Side-chain swaps in a minibinder against putative peroxiredoxin bcp

The target is putative peroxiredoxin bcp: MNPLSVGNQAPAFTLLNQQEKFVSLSDFRGKKVLIYFYPKALTPGCTTQACGLRDSKSELDVLGLVVLGISPDAPKKLAQFIEKKELNFTLLSDPDHQVAEQFGVWGEKKFMGRTYDGIHRISFLINESGTIMQVFDKFKIKDHHQMIIDYLRSL

The starting minibinder is: GEPFHFDVDDVLEQALRNGLTQAERRRIYDFLREQVKARPQYRGRLEAVREALESGDAQRFFDAFAGFMYQAEGDESFLRAFKKEFQ

Co-folded model of the target and the binder:
């Protein structure tokens, strides 16, 4: 696993959202974009992370931030996640983990001496021109939204 | 310094996807029991894990283990010990 770095151009992509409509990263040129990768909708940690962003939406909007969550879940599962947790931002479906691989967040994980490949919980802040301006790869899940806000306020 | 990072969902996803053998469940319980000696706030969660272990029900064990780990999500000293033992 080799995540992209600050200064890299964010890879282009087009993915289906929770309503099965295509969303391209290029749709958001001129705005700051948070892309956050998470392993699986409706799990407790992914819920905590998403709910933190949901509860911060008005402040993130004032800061000019678009939020895109990306996971391998199918659009129907993403729609369930949004409905059940009353999420207020876009979730995108990357079922073959291809966009995750482009960002370098698909890779080996280990537990109890066993290994598997999966999504590493890493987030990218992309500037108005499509360049990665910050990578968030080490955080407590419950603090993720506040870390993003604090970073944006420090600019 | 950079903040300590630990992803409880990652651990739980691995446990759920691949399943835990009875030996692995025992090993997790023994570790949790040792950690709770200095952390009495987890005694209720530890008891649920013990009961689930004794039931032999893998799903019941997973649910109890998940409950423990989510209560401990903000406890850096515990999470560092967990990471050292199992990752």
């Amino acid at each position: 696993m080799n995540p992209l770095s600050v200064g890299n151009q964010a890879p282009a992509f087009t993915l289906l959202n929770q309503q099965e409509k295509f969303v391209s990263l290029s749709d958001f040129r001129g705005k700051k974009v948070l892309i956050y990768f998470y392993p699986k909708a409706l799990t407790p940690g992914c819920t905590t992370q998403a709910c933190g962003l949901r509860d911060s939406k008005s402040e993130l909007d004032v800061l000019g931030l678009v939020v895109l969550g990306i996971s391998p879940d199918a659009p129907k599962k993403l729609a369930q996640f949004i409905e059940k947790k009353e999420l207020n931002f876009t979730l995108l479906s990357d079922p073959d983990h291809q966009v995750a691989e482009q960002f370098g967040v698909w890779g080996e994980k280990k537990f109890m001496g066993r290994t598997y490949d999966g999504i590493h919980r890493i987030s990218f802040l992309i500037n108005e021109s499509g360049t990665i301006m910050q990578v968030f790869d080490k955080f407590k899940i419950k603090d993720h939204h506040q870390m993003i806000i604090d970073y944006l306020r420090s600019l | 310094g950079e903040p300590f990072h630990f992803d409880v969902d990652d651990v739980l996803e691995q446990a759920l996807r691949n399943g835990l053998t009875q030996a692995e469940r025992r090993r997790i319980y023994d570790f949790l029991r040792e950690q709770v000696k200095a952390r009495p706030q987890y005694r209720g969660r530890l008891e649920a894990v013990r009961e689930a272990l004794e039931s032999g029900d893998a799903q019941r064990f997973f649910d109890a283990f998940a409950g423990f780990m989510y209560q401990a999500e903000g406890d850096e000293s515990f999470l560092r010990a967990f990471k050292k033992e199992f990752q």

Every structure and binding outcome here comes from computation, and nothing has been measured.

Problem: What does Asp9→Leu + Gln87→Met do to the starting binder, our first reference? Asp9, in helix 1, hydrogen-bonds to the target's Thr43 and the backbone of Gly45 and Cys46, and forms a salt bridge with its Arg121. The terminal Gln87 only grazes target Lys110.

Solution: The modelled interface deteriorates, so both swaps are dropped. No reliable pose emerges. Losing the aspartate's polar network is a plausible cause, though the two swaps cannot be separated.

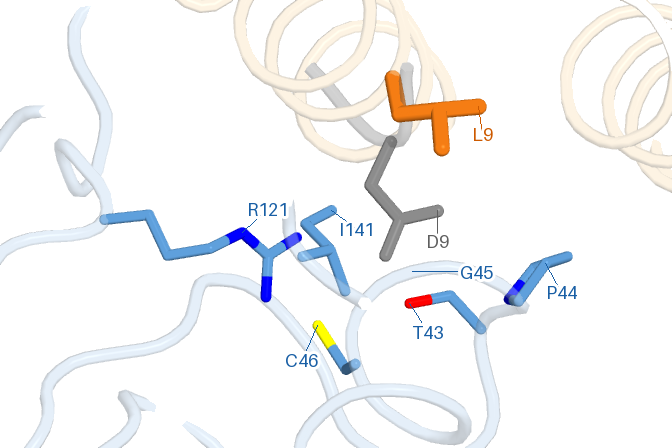
Asp9→Leu near target Thr43, Gly45, Cys46 and Arg121, with the old side chain gray, the new one orange and target residues blue. In every panel, a dashed line is a polar contact in that particular model; the text goes by what most predictions agree on, which may be fewer bonds.

Problem: How does Phe86→Asp fare? Phe86, in binder helix 5, rests against the target's Phe111 and Met112 and shares a backbone hydrogen bond with the latter.

Solution: It scores below the reference and is set aside. Its placement is uncertain, but a small charged group is probably a poor partner for two hydrophobic side chains.

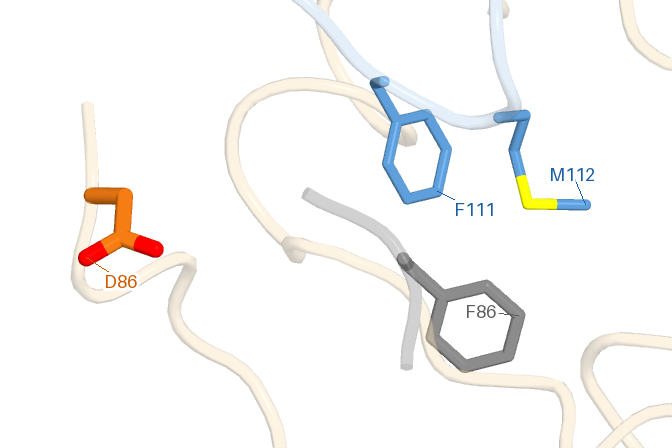
Phe86→Asp beside target Phe111 and Met112, with the variant laid onto the earlier design's pose.

Problem: What about Glu2→Pro + Glu76→Asp? Glu2, in the binder's opening loop, forms a salt bridge with target Lys138, while Glu76 in helix 5 has no consistent target contact.

Solution: Predicted binding is about the same, and the reference stays. Neither new residue holds a contact with the target, which suggests that the lost salt bridge contributes little.

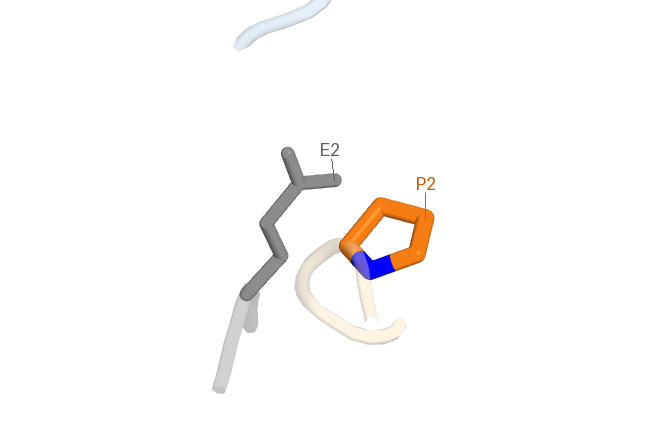
Glu2→Pro, with the old binder laid onto the new pose and no target residue near enough to draw.

Problem: What follows from Asp10→Tyr? In binder helix 1, Asp10 lies against target Lys109 and pairs with its charge.

Solution: Predicted affinity falls, and Asp10 stays. The variant finds no dependable pose. Tyrosine is bulky and neutral, so it likely deprives that lysine of an acidic partner.

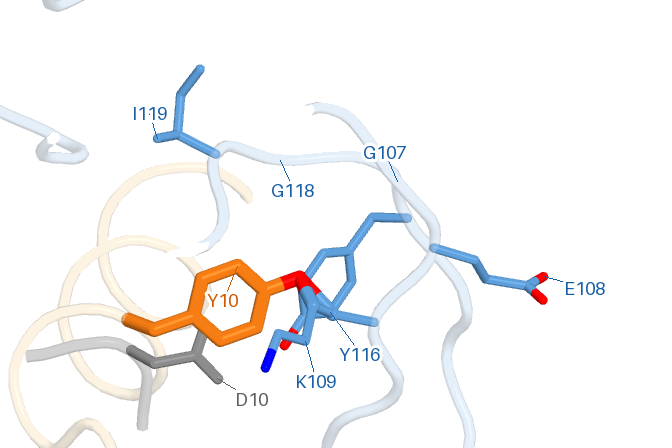
Asp10→Tyr near target Glu108, Lys109 and Tyr116.

Problem: How does helix 1 respond to Asp10→Glu + Arg17→Glu? Asp10 pairs with target Lys109, and Arg17 hydrogen-bonds to the backbone of target Asp117.

Solution: The modelled interface improves, and this variant becomes the reference. The pose shifts. Glu10 only brushes target Ile141, while Glu17 takes over the Lys109 salt bridge, lies against target Pro39 and Tyr116, and hydrogen-bonds to that tyrosine. An acid plausibly suits the lysine's surroundings better than arginine, though this step isolates neither swap.

Elsewhere, binder Asp7 loses its salt bridge to target Arg121. Binder Asp9 gives up its bonds to the target's Gly45 and Cys46, bonds to Thr48 instead, and joins binder Leu12 against target Pro44.

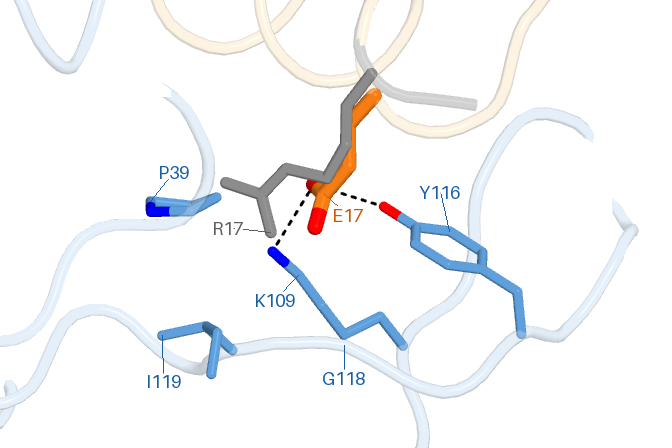
Arg17→Glu near target Pro39, Lys109 and Tyr116, with the old binder laid onto the new pose.

Problem: What does Asp9→Leu do alone in this pose? Asp9 now touches target Pro44 and hydrogen-bonds to target Thr48.

Solution: It scores about level with the reference and is not kept. Leu9 contacts the target's Pro44, Thr48 and Ile141. Binder Asn18 reaches target Phe111 and binder Glu73 pairs with target Lys140, but binder Leu12 leaves Pro44. The gains and losses may cancel.

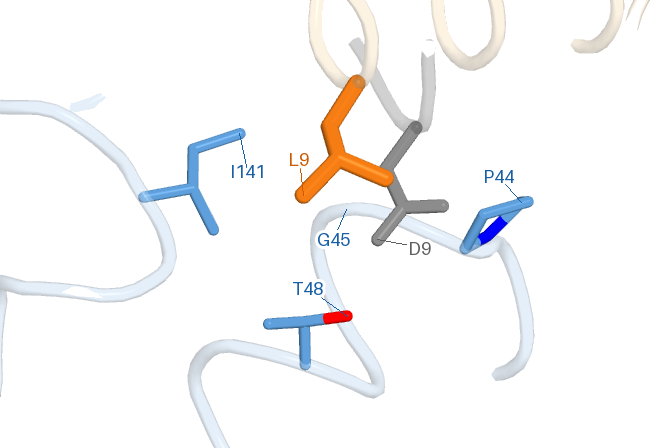
Asp9→Leu among target Pro44, Gly45, Thr48 and Ile141.

Problem: What comes of Glu13→Gly + Asn18→His, both in helix 1? Glu13 touches the target's Pro39, hydrogen-bonds to its Thr43 and the backbone of Gly45 and Cys46, and pairs with its Arg121. Asn18 bonds to target Arg114 and leans on target Tyr116.

Solution: The variant is predicted to bind far worse and is discarded. It has no trustworthy pose. Glycine removes a well-connected carboxylate and tends to loosen helices, making it the likelier cause, although histidine may contribute.

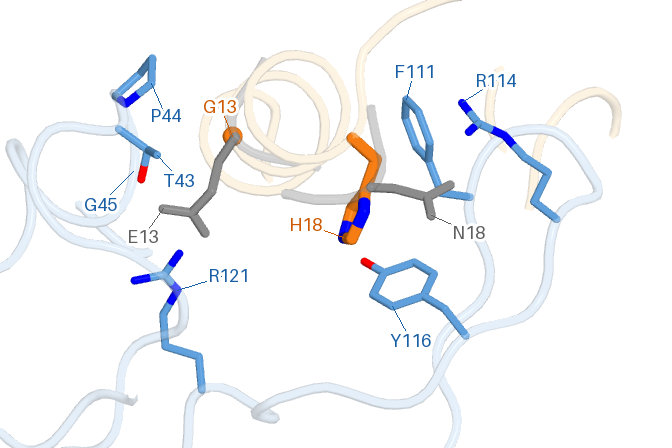
Glu13→Gly + Asn18→His with target Thr43, Gly45, Arg114, Tyr116 and Arg121.

Problem: How does Asp7→Ile compare? Asp7 sits in the loop before binder helix 1, in faint contact with target Ile141.

Solution: The swap is computed to be unfavorable, so Asp7 remains. Ile7 does settle against Ile141, but binder Glu13 loses its packing against target Gly45. The added hydrophobic contact may not repay that disturbance.

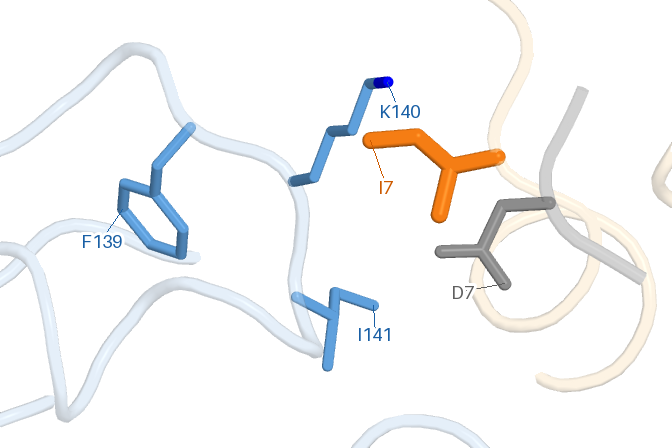
Asp7→Ile beside target Phe139, Lys140 and Ile141.

Problem: What is the effect of Glu17→Lys? This helix 1 glutamate touches the target's Pro39, bonds to its Tyr116 and pairs with its Lys109.

Solution: Predicted affinity falls steeply, and the reference holds. No pose is reliable, but the charge reversal presumably turns attraction to Lys109 into repulsion.

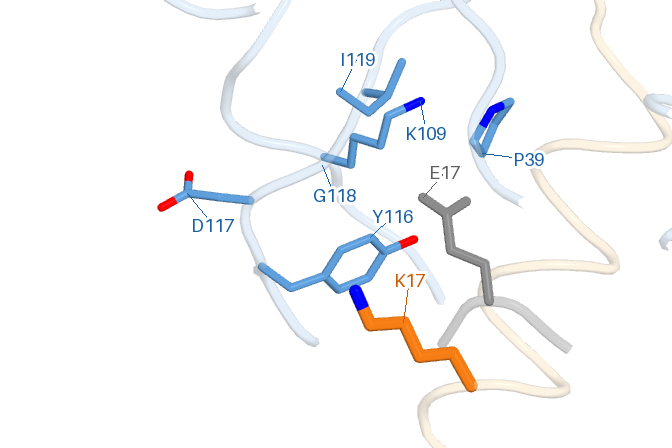
Glu17→Lys near target Pro39, Lys109 and Tyr116.

Problem: Where does Asn18→Ile lead? At the end of binder helix 1, Asn18 hydrogen-bonds to target Arg114 and touches target Tyr116.

Solution: It scores far above the reference and replaces it. Ile18 nestles against the target's Phe111, Arg114 and Tyr116, and bonds to the arginine through its backbone. A branched hydrocarbon probably suits these aromatic rings better than a polar amide does.

Binder Val11 also gains contact with target Phe111 as binder Leu20 loses it. Target Met112 picks up packing from binder Arg27 and a backbone hydrogen bond with binder Phe86.

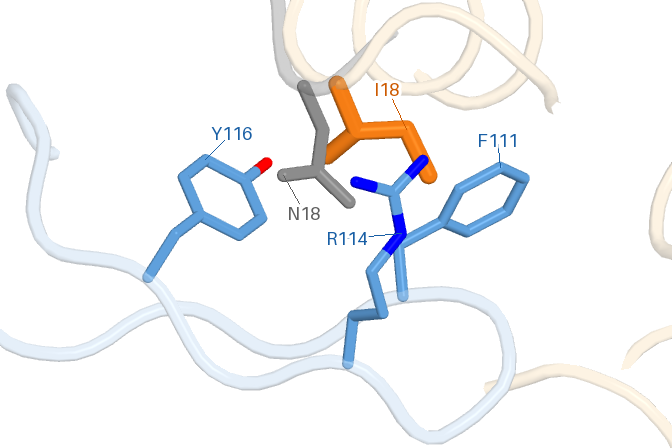
Asn18→Ile among target Phe111, Arg114 and Tyr116.

Problem: What happens with Glu13→Asp, which shortens this helix 1 acid by one carbon? Glu13 currently touches the target's Pro39 and Gly45, bonds to its Thr43 and Cys46 backbone, and pairs with its Arg121.

Solution: Predicted affinity rises, and Asp13 is carried forward. It gives up Pro39 but keeps the polar contacts and adds a bond to the target's Gly45 backbone. Binder Asp9 gains contact with that glycine, and binder Glu17 with Pro39. The shorter acid seems to fit the loop's backbone NH groups more neatly.

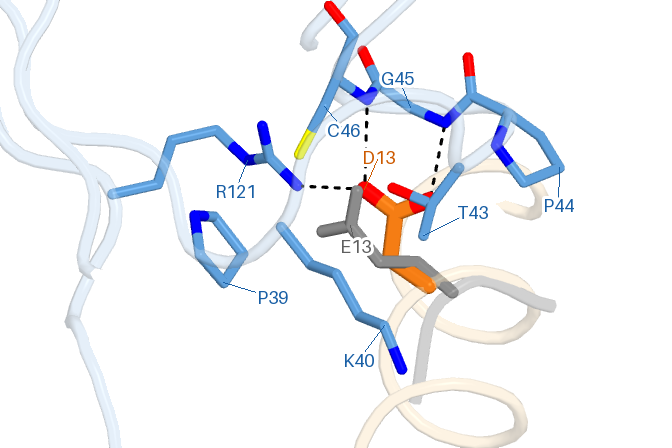
Glu13→Asp beside target Thr43, Gly45, Cys46 and Arg121.

Problem: What does the same shortening do one turn along, as Glu17→Asp? Glu17 engages target Pro39, Lys109 and Tyr116.

Solution: This variant is predicted to bind worse, so Glu17 stays. Asp17 retains the salt bridge and the tyrosine contacts but misses Pro39. Binder Gln14 loses its bond to target Tyr116, and binder Arg27 its packing against target Met112. Reach apparently matters here as well as charge.

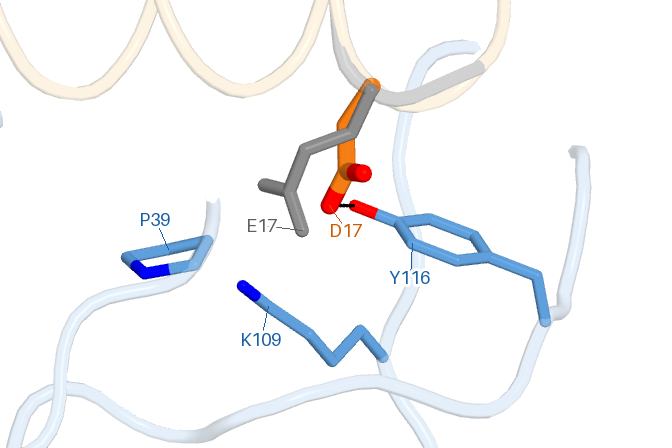
Glu17→Asp with target Pro39, Lys109 and Tyr116.

Problem: How does Asp13→Pro turn out? From helix 1, Asp13 hydrogen-bonds to the target's Thr43, Gly45 and Cys46 and pairs with its Arg121.

Solution: The modelled interface deteriorates sharply, and the swap is dropped. The binder cannot be placed with confidence. Proline lacks the carboxylate those bonds need and may also kink the helix.

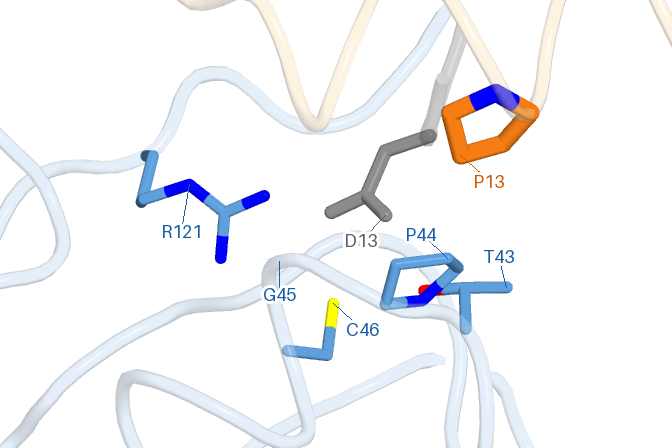
Asp13→Pro near target Thr43, Gly45, Cys46 and Arg121.

Problem: What does Leu12→Lys bring? Leu12, in binder helix 1, rests on target Pro44.

Solution: It scores far below the reference and is not kept. Lys12 still touches Pro44, now joined by binder Leu16, and binder Glu2 pairs with target Lys138. However, binder Asp9 trades target Gly45 and Thr48 for Ile141, which binder Glu10 leaves. A charge beside the nonpolar proline ring may be costly, though the contacts do not fully explain so large a drop.

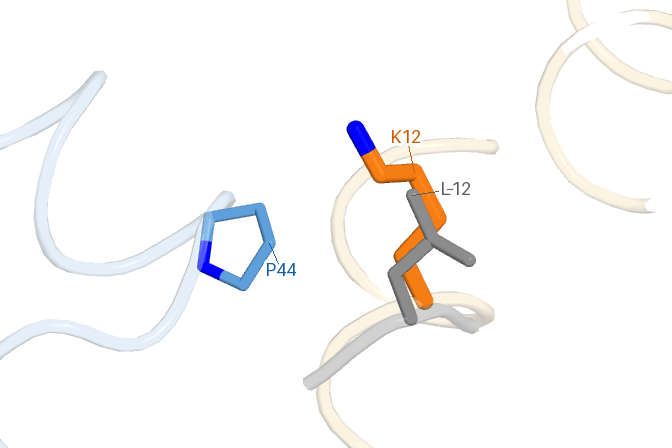
Leu12→Lys beside target Pro44.

Problem: What does Asp9→Leu do with Asp13 and Ile18 in the binder? Here Asp9 touches target Gly45 and hydrogen-bonds to target Thr48.

Solution: The swap is computed to be favorable and enters the reference. Leu9 lies across the target's Pro44, Gly45, Thr48 and Ile141. The backbone of binder Phe6 gains a bond to target Lys140, and binder Ile18 reaches target Met112.

Context probably explains this swap's differing outcomes. In the first step, where it came with another swap, it removed the acid holding the target loop. In the sixth, Glu13 held that loop, but binder Leu12 lost its contact with Pro44. Here Asp13 holds the loop and Leu12 stays put.

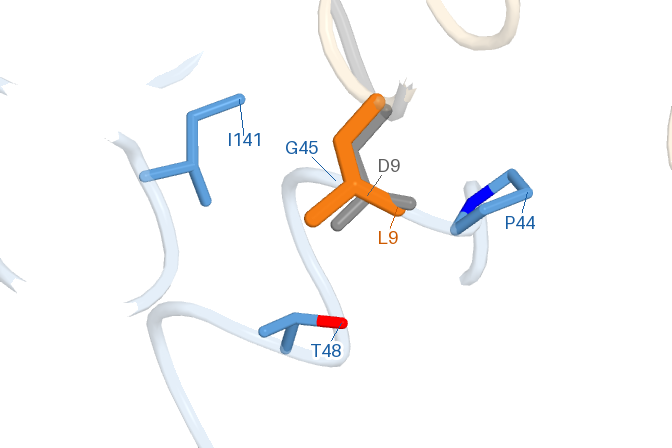
Asp9→Leu with target Pro44, Gly45, Thr48 and Ile141.

The best design overall carries Asp9→Leu + Asp10→Glu + Glu13→Asp + Arg17→Glu + Asn18→Ile. It has a confidently modelled interface and is predicted to bind far better than the start: GEPFHFDVLEVLDQALEIGLTQAERRRIYDFLREQVKARPQYRGRLEAVREALESGDAQRFFDAFAGFMYQAEGDESFLRAFKKEFQ

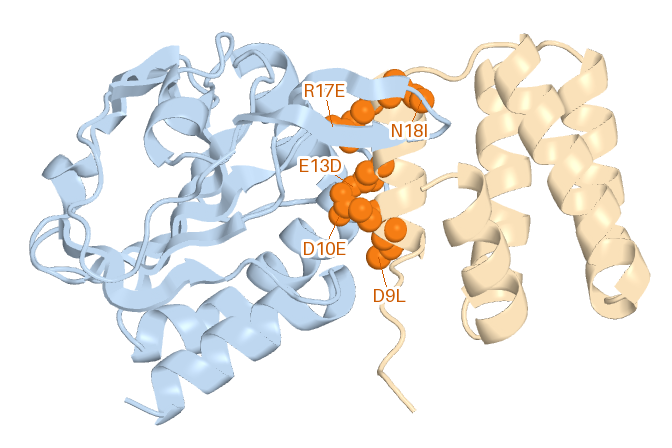
The final complex, with the target pale blue, the binder pale orange and side chains that differ from the start as orange spheres.

For this target, the predictions favor an interface carried by binder helix 1, with two well-placed acids. Position 13 does best with a short aspartate, which meets the target's Thr43 to Cys46 loop and Arg121. Position 17 does best with the longer glutamate, which spans target Lys109, Tyr116 and Pro39.

Around those acids, the predictions favor hydrophobic side chains: isoleucine at 18 against target Phe111 and Tyr116, leucine at 12 on target Pro44, and phenylalanine at 86 on target Met112. Leucine at 9 is favored once Asp13 and Ile18 are present. They disfavor a positive charge at binder positions 12 or 17, aspartate at 86, isoleucine at 7, and swaps that leave the target's Lys109 or its Thr43 to Cys46 loop without an acidic partner.